User: The target is a bacterial CinA C-terminal domain-containing protein: MPPDLAIHLVPQIEEIQRELSQRRETVSTAESCTGGLLASWLTQLPGSSAVYLGGVSAYANSVKQQVLHVDQKLLNNYGAVSPEVAQAMAASIRKLTGSTYALSITGIAGPGGGTAEKPVGTVFCGIASPRGVRFVHLGLSGDRDSIRHQSAQRAIAELKEEIPK

The starting design is a 75-residue minibinder: MPDISELSDEDELELLAANARLAWRLGETASRIHADPRVAARQLREILRRLRELDEDDEEAAATLRRFADRFERQ

Backbone model:
């Protein structure tokens, strides 16, 4: 899959952009394993500046702590790849940017870094919105690039579900 | 009544962490803490009920959920 927005995702991104624009709502991102891919997709189409405020590529734990203010205790107790940290990342970027919605992604894209409890493909997506904060666990398969792409695709789908109908 | 986003940063993180841990122990692949404290309290009580039914016990996280549920219900 090329690094650009896949053609089958264009209608979904267009719909989200239209919905957010009509509602005068905004979105921000905090990404670990996807490295900025989610932000790239959310800014790919014309008009994205009306709805996308910005994001942090919080690849290192120190960036999660220092920039996103994720509590060191959460990182120490649960690890960076955890529902606790995913939710904290999303809640923090939402507060920092003042966006309506926020998406976070942290996970193990591989090929290394997995454990028995959290194998390669373990990904958490955090979603923060006016309705609260939630996480979704993804058990993904494939190589590193595929896991990163699937993570970003699922975060987009979760954003679409979070916007009121 | 203020929503849960008006909790101090420390309280919010404590609640999010405890809720996520217990939801994960219950086998949930997804979980939300609702911003409306009345809805949130019901959700926290439901998690606590399910833990008792499964005889699961993470006492520290459960105590945290009870504290916040009690607090939200007094609002």
């Amino acid at each position: 899959m090329p690094p650009d927005l896949a053609i089958h995702l264009v209608p979904q991104i267009e719909e989200i952009q239209r919905e957010l624009s009509q509602r005068r709502e905004t979105v921000s991102t905090a990404e670990s394993c996807t490295g900025g891919l989610l932000a790239s997709w959310l800014t790919q189409l014309p008009g994205s500046s009306a709805v996308y405020l910005g994001g942090v590529s919080a690849y290192a734990n120190s960036v999660k702590q220092q920039v996103l203010h994720v509590d060191q205790k959460l990182l120490n107790n649960y690890g960076a790849v955890s529902p606790e940290v995913a939710q904290a990342m999303a809640a923090s970027i939402r507060k920092l940017t003042g966006s309506t919605y926020a998406l976070s992604i942290t996970g193990i894209a591989g090929p290394g870094g997995g454990t028995a409890e959290k194998p390669v493909g373990t990904v958490f997506c955090g979603i923060a919105s006016p309705r609260g904060v939630r996480f979704v666990h993804l058990g993904l398969s494939g190589d590193r690039d595929s896991i990163r792409h699937q993570s970003a695709q699922r975060a987009i789908a979760e954003l679409k579900e979070e916007i009121p109908k | 009544m203020p929503d849960i986003s008006e909790l101090s940063d420390e309280d919010e993180l404590e609640l999010l962490a405890a809720n996520a841990r217990l939801a994960w122990r219950l086998g949930e692949t997804a979980s939300r803490i609702h911003a409306d404290p009345r809805v949130a309290a019901r959700q926290l009580r439901e998690i606590l009920r399910r833990l008792r039914e499964l005889d699961e016990d993470d006492e520290e996280a459960a105590a945290t959920l009870r504290r916040f549920a009690d607090r939200f219900e007094r609002q």

What is the site like?

Advisor: On the target, a helical surface including Tyr78, Glu84, Ala88 and Lys95 lies beside a strand running from Val133 to His137. The starting binder has no reliably modelled position against it. All structures and binding changes here are computed, not measured. Each variant is compared with the parent sequence, the best design up to that point.

User: What does I33V do to the binder's strand?

Advisor: Ile33 has no dependable contacts, since the starting pose is uncertain. With the mutation, predicted affinity rises sharply, and this becomes the parent sequence. Val33 forms a backbone hydrogen bond with target Val133. The shorter side chain may help the strands pair, though a backbone contact alone cannot explain the preference.

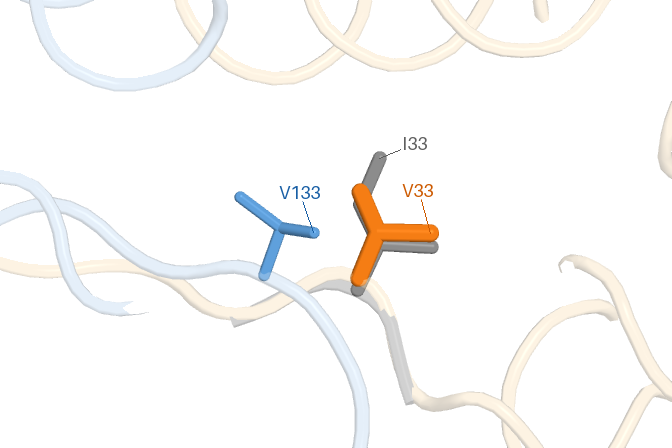
I33V beside target Val133, with the old side chain gray, the new one orange and target residues blue. The close-ups each come from a single predicted structure, whose polar contacts are dashed; a bond that most other predictions lack is treated as absent in the text.

User: And R21Q, in the binder's first helix?

Advisor: Arg21 rests against target Tyr78. The predicted effect is strongly negative, and the binder no longer settles into a clear pose. Arginine's long, positively charged side chain probably suits the aromatic ring better than glutamine does.

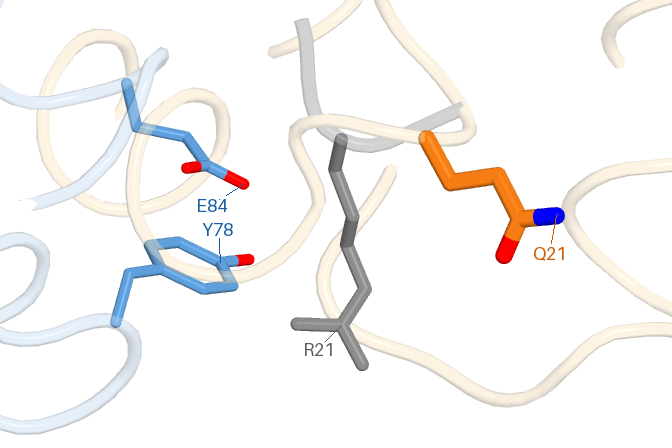
R21Q overlaid on the parent's pose, near target Tyr78 and Glu84.

User: What about S31G, in the strand?

Advisor: Ser31 pairs backbones with target Phe135 and also packs against it. The modelled interaction gets weaker. Gly31 keeps the hydrogen bond but loses the packing, and its flexibility may loosen the strand.

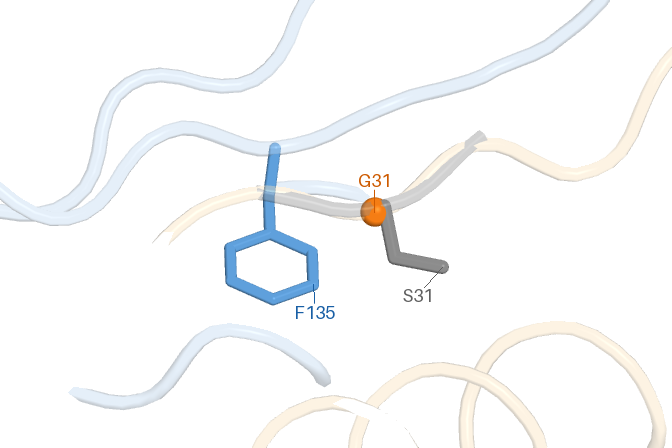
S31G beside target Phe135.

User: How does A20H fare?

Advisor: Binder Ala20 nestles among target Pro83, Glu84 and Phe135. Predicted affinity falls steeply, and the pose becomes uncertain. The histidine ring is probably too large for this space.

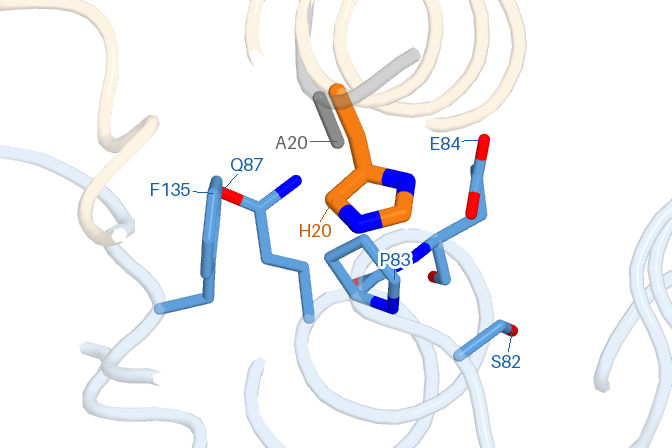
A20H overlaid on the parent's pose, near target Pro83, Glu84, Gln87 and Phe135.

User: What happens with H34Y?

Advisor: His34, in the binder's strand, only grazes target Arg131 and Gly132. Predicted affinity is essentially unchanged, so the parent stays. Tyr34 makes equally light contact, suggesting that neither ring contributes much.

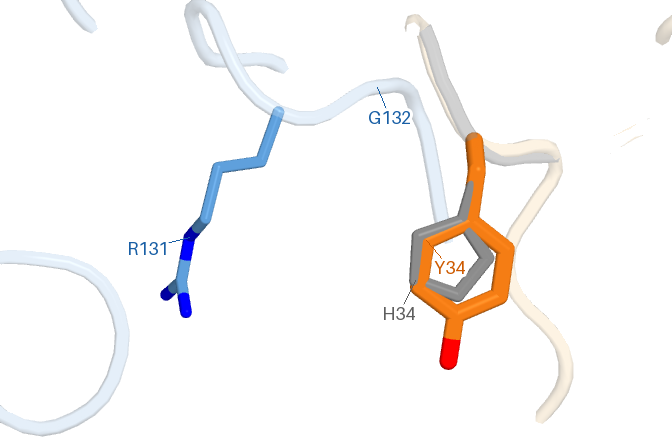
H34Y near target Arg131 and Gly132.

User: And A23D, back in the helix?

Advisor: Binder Ala23 just brushes target Phe135. The mutation is predicted to destabilize the complex greatly, leaving no well-defined pose. Aspartate may be unwelcome as a charge beside a nonpolar ring, and it also favors helices less than alanine.

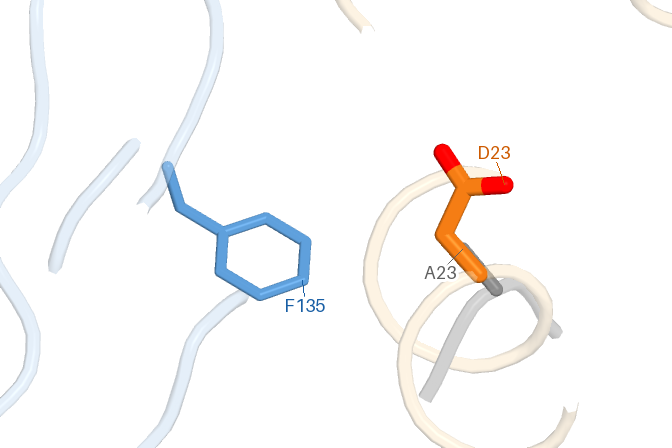
A23D near target Phe135.

User: What does E12I do?

Advisor: Glu12, in the same helix, forms a salt bridge with target Lys95. Predicted affinity is much lower. Ile12 finds no lasting partner, and farther along the helix Arg21 loses target Tyr78 and Trp24 loses target Pro83. Isoleucine branches close to the backbone, which may disturb how the helix sits.

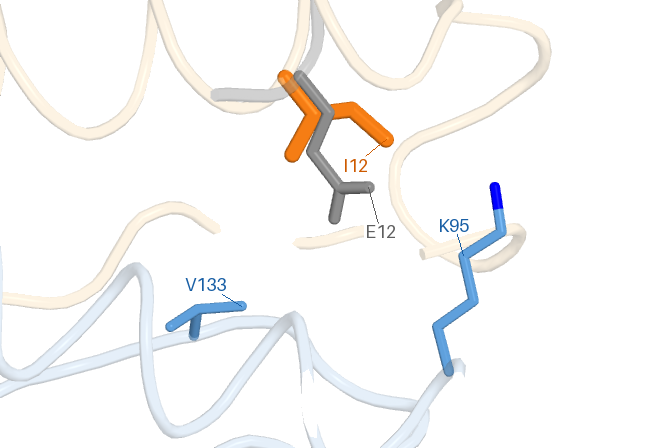
E12I near target Lys95 and Val133.

User: And E12L, replacing that same salt-bridging glutamate?

Advisor: The predicted effect is about neutral, and the parent keeps Glu12. Leu12 also lacks a steady contact, and Trp24 again leaves target Pro83, but Arg21 stays on Tyr78. The salt bridge therefore seems dispensable in this parent, with leucine perhaps tolerated because it suits a helix better than isoleucine.

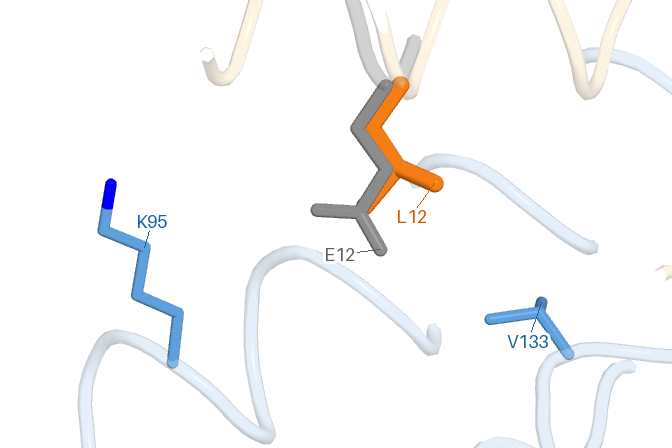
E12L near target Lys95 and Val133.

User: What about L13Q, next door?

Advisor: Binder Leu13 packs against target Ala88. The modelled interaction gets much stronger, making this the new parent sequence. Gln13 hydrogen-bonds to the backbone of target His69 and Asp71 while lying against Val70, Leu74 and Ala88. Elsewhere, binder Ser5 gains a backbone hydrogen bond to target Lys95 and binder Leu16 meets Gln87, although Trp24 loses Pro83. Glutamine probably anchors the helix because its amide can satisfy backbone groups in the target's loop, which leucine cannot.

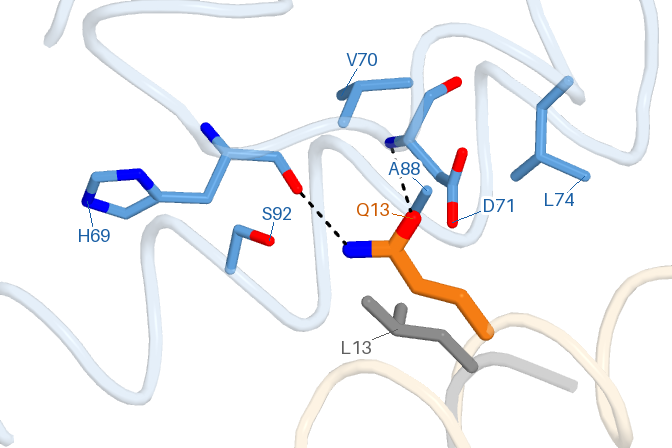
L13Q among target His69, Val70, Asp71, Leu74 and Ala88.

User: How does T29S compare with that parent?

Advisor: Thr29, in the loop before the binder's strand, shares a backbone hydrogen bond with target His137. Predicted affinity holds steady, and the mutation is not kept. Ser29 makes the same bond, so threonine's methyl group appears unimportant.

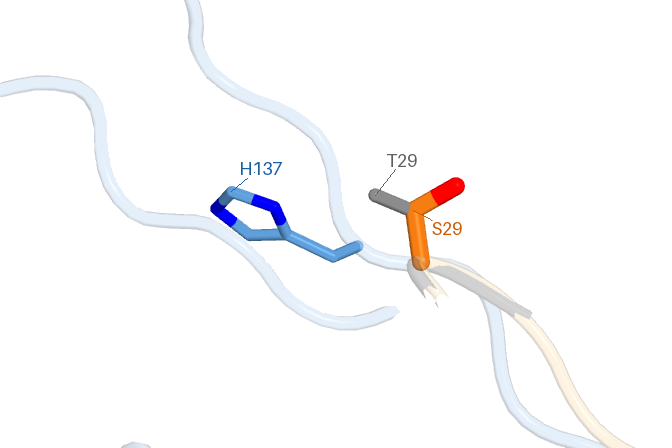
T29S beside target His137.

User: And R32Y, in the strand?

Advisor: Binder Arg32 forms a salt bridge with target Glu162 and lies against Arg131 and Arg134, despite their like charge. Predicted affinity falls. Tyr32 retains only the packing on Arg134. Losing the salt bridge and the Arg131 contact apparently outweighs any relief from repulsion.

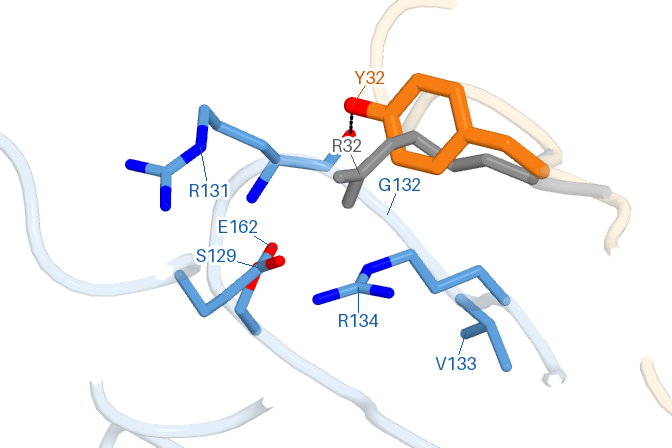
R32Y near target Arg131, Arg134 and Glu162.

User: What about reversing a charge with E12K?

Advisor: Glu12 still pairs with target Lys95 in this parent. The predicted effect is negative. Lys12 has no stable contact, and binder Ser5 loses its bond to Lys95. Since neutral leucine was tolerated earlier, repulsion between the lysines is a likelier cause than the missing salt bridge alone.

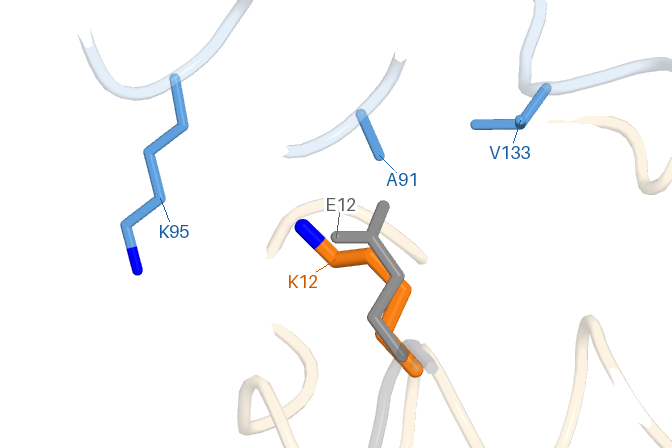
E12K near target Ala91, Lys95 and Val133.

User: What does A30Q do?

Advisor: Ala30, in the binder's strand, touches target Val136. The modelled interaction stays about as strong, so the parent stands. Gln30 also packs on Val136, suggesting room for a longer side chain but little to gain from it.

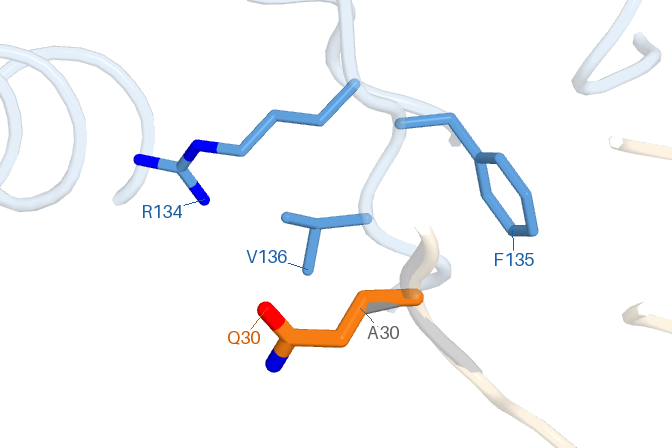
A30Q near target Arg134, Phe135 and Val136.

User: And S31F, where serine both hydrogen-bonds with and packs on target Phe135?

Advisor: Predicted affinity is far lower. Phe31 keeps the backbone bond but does not pack on Phe135, and binder Ala30 loses target Val136. The bulky ring may push the paired strands out of their close fit.

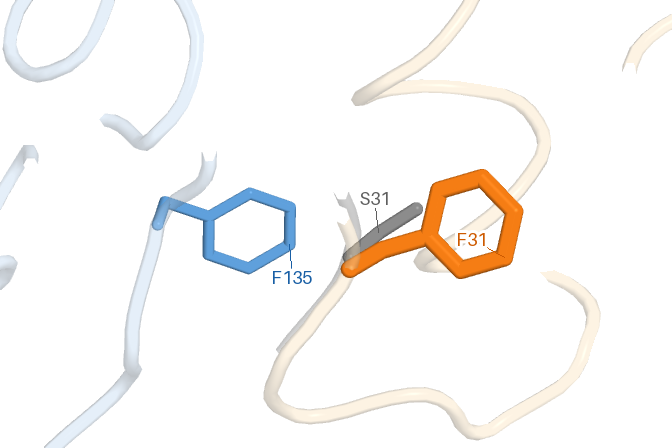
S31F beside target Phe135.

User: What happens with A35Y?

Advisor: Ala35, just past the binder's strand, packs on target Arg131 and hydrogen-bonds to it through the backbone. The mutation is predicted to destabilize the complex. Tyr35 keeps both contacts and reaches target Pro130, Gly132 and Val133, but binder Ser5 loses its bond to Lys95. Accommodating the ring may shift the binder enough to outweigh the extra packing.

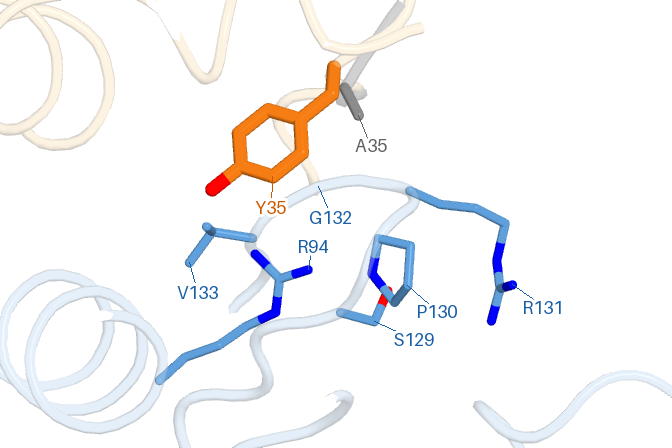
A35Y near target Pro130, Arg131, Gly132 and Val133.

User: How about S31Y, again replacing the serine against target Phe135?

Advisor: The modelled interaction gets weaker, though less so than with phenylalanine. Tyr31 preserves both the backbone bond and the packing, so the contacts do not explain the loss. Taken with glycine and phenylalanine, it suggests that this position needs a side chain, but a small one.

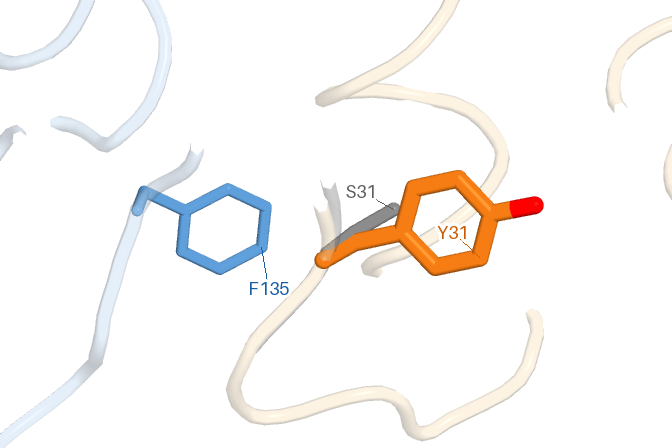
S31Y beside target Phe135.

User: And I4E, in the binder's N-terminal loop?

Advisor: Ile4 has no persistent contact with the target. Predicted affinity is lower with the mutation. Glu4 makes no contact either, but neighboring Ser5 loses its bond to target Lys95. The effect is probably indirect, through the shape of the loop.

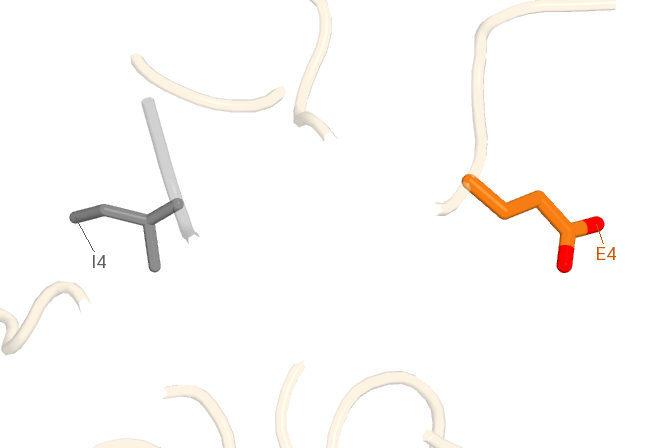
I4E with the parent overlaid on the variant's pose, and no target residue near enough to show.

User: What about A20G?

Advisor: Binder Ala20 fills the space by target Pro83, Glu84 and Phe135. Predicted affinity falls. Gly20 only skims Pro83, Gln87 and Phe135, and glycine may also weaken the helix. With histidine disfavored too, a methyl group seems to match the space.

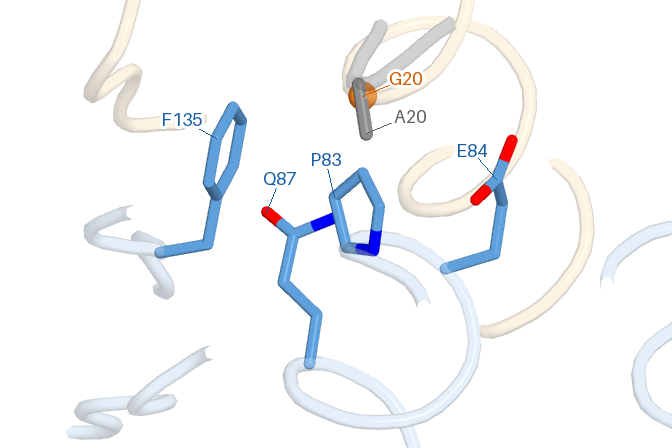
A20G near target Pro83, Glu84, Gln87 and Phe135.

User: And A35T, replacing the alanine that packs on and pairs with target Arg131?

Advisor: The predicted effect is negative. Thr35 keeps those contacts and adds a hydrogen bond to the backbone of target Pro130, while binder Ser5 again loses Lys95. As with tyrosine, a larger residue here may gain local contacts at the expense of the overall fit.

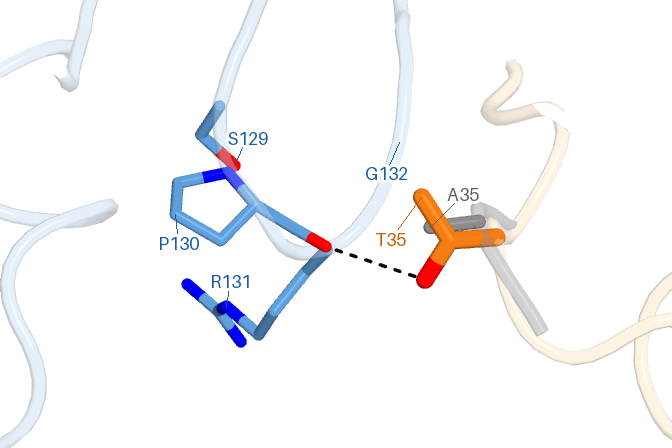
A35T near target Pro130, Arg131 and Gly132.

User: Which design is best overall?

Advisor: It carries I33V+L13Q, with a confidently modelled interface and far higher predicted affinity than the start.

Its sequence is: MPDISELSDEDEQELLAANARLAWRLGETASRVHADPRVAARQLREILRRLRELDEDDEEAAATLRRFADRFERQ

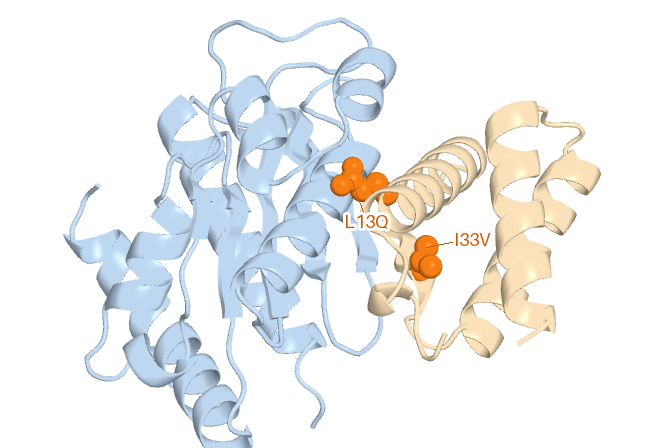
The final complex, with the target pale blue, the binder pale orange and the two changed side chains as orange spheres.

User: What does this target want from a binder?

Advisor: The predictions favor a strand and a helix binding together. Binder residues 29, 31, 33 and 35 pair through their backbones with target His137, Phe135, Val133 and Arg131. Compact side chains suit this stretch: serine at 31, valine at 33 and alanine at 35. Arginine at 32 reaches target Glu162, while positions 29, 30 and 34 tolerate the substitutions tried.

On the helix, the predictions favor glutamine at 13 to bond with the target's loop backbone, alanine at 20 and 23 near Phe135, and arginine at 21 against Tyr78. Binder Trp24 covers target Phe124, Phe135 and His137, and binder Asp9 and Glu12 pair with Lys95, although Trp24 and Asp9 were never varied.

The changes to avoid are rings or glycine at 20 and 31, aspartate at 23, isoleucine or lysine at 12, glutamate at 4, larger residues at 35, and loss of the arginines at 21 and 32. Added contacts do not guarantee higher predicted affinity, so the predictions favor side chains that fit their space while leaving the rest of the interface in place.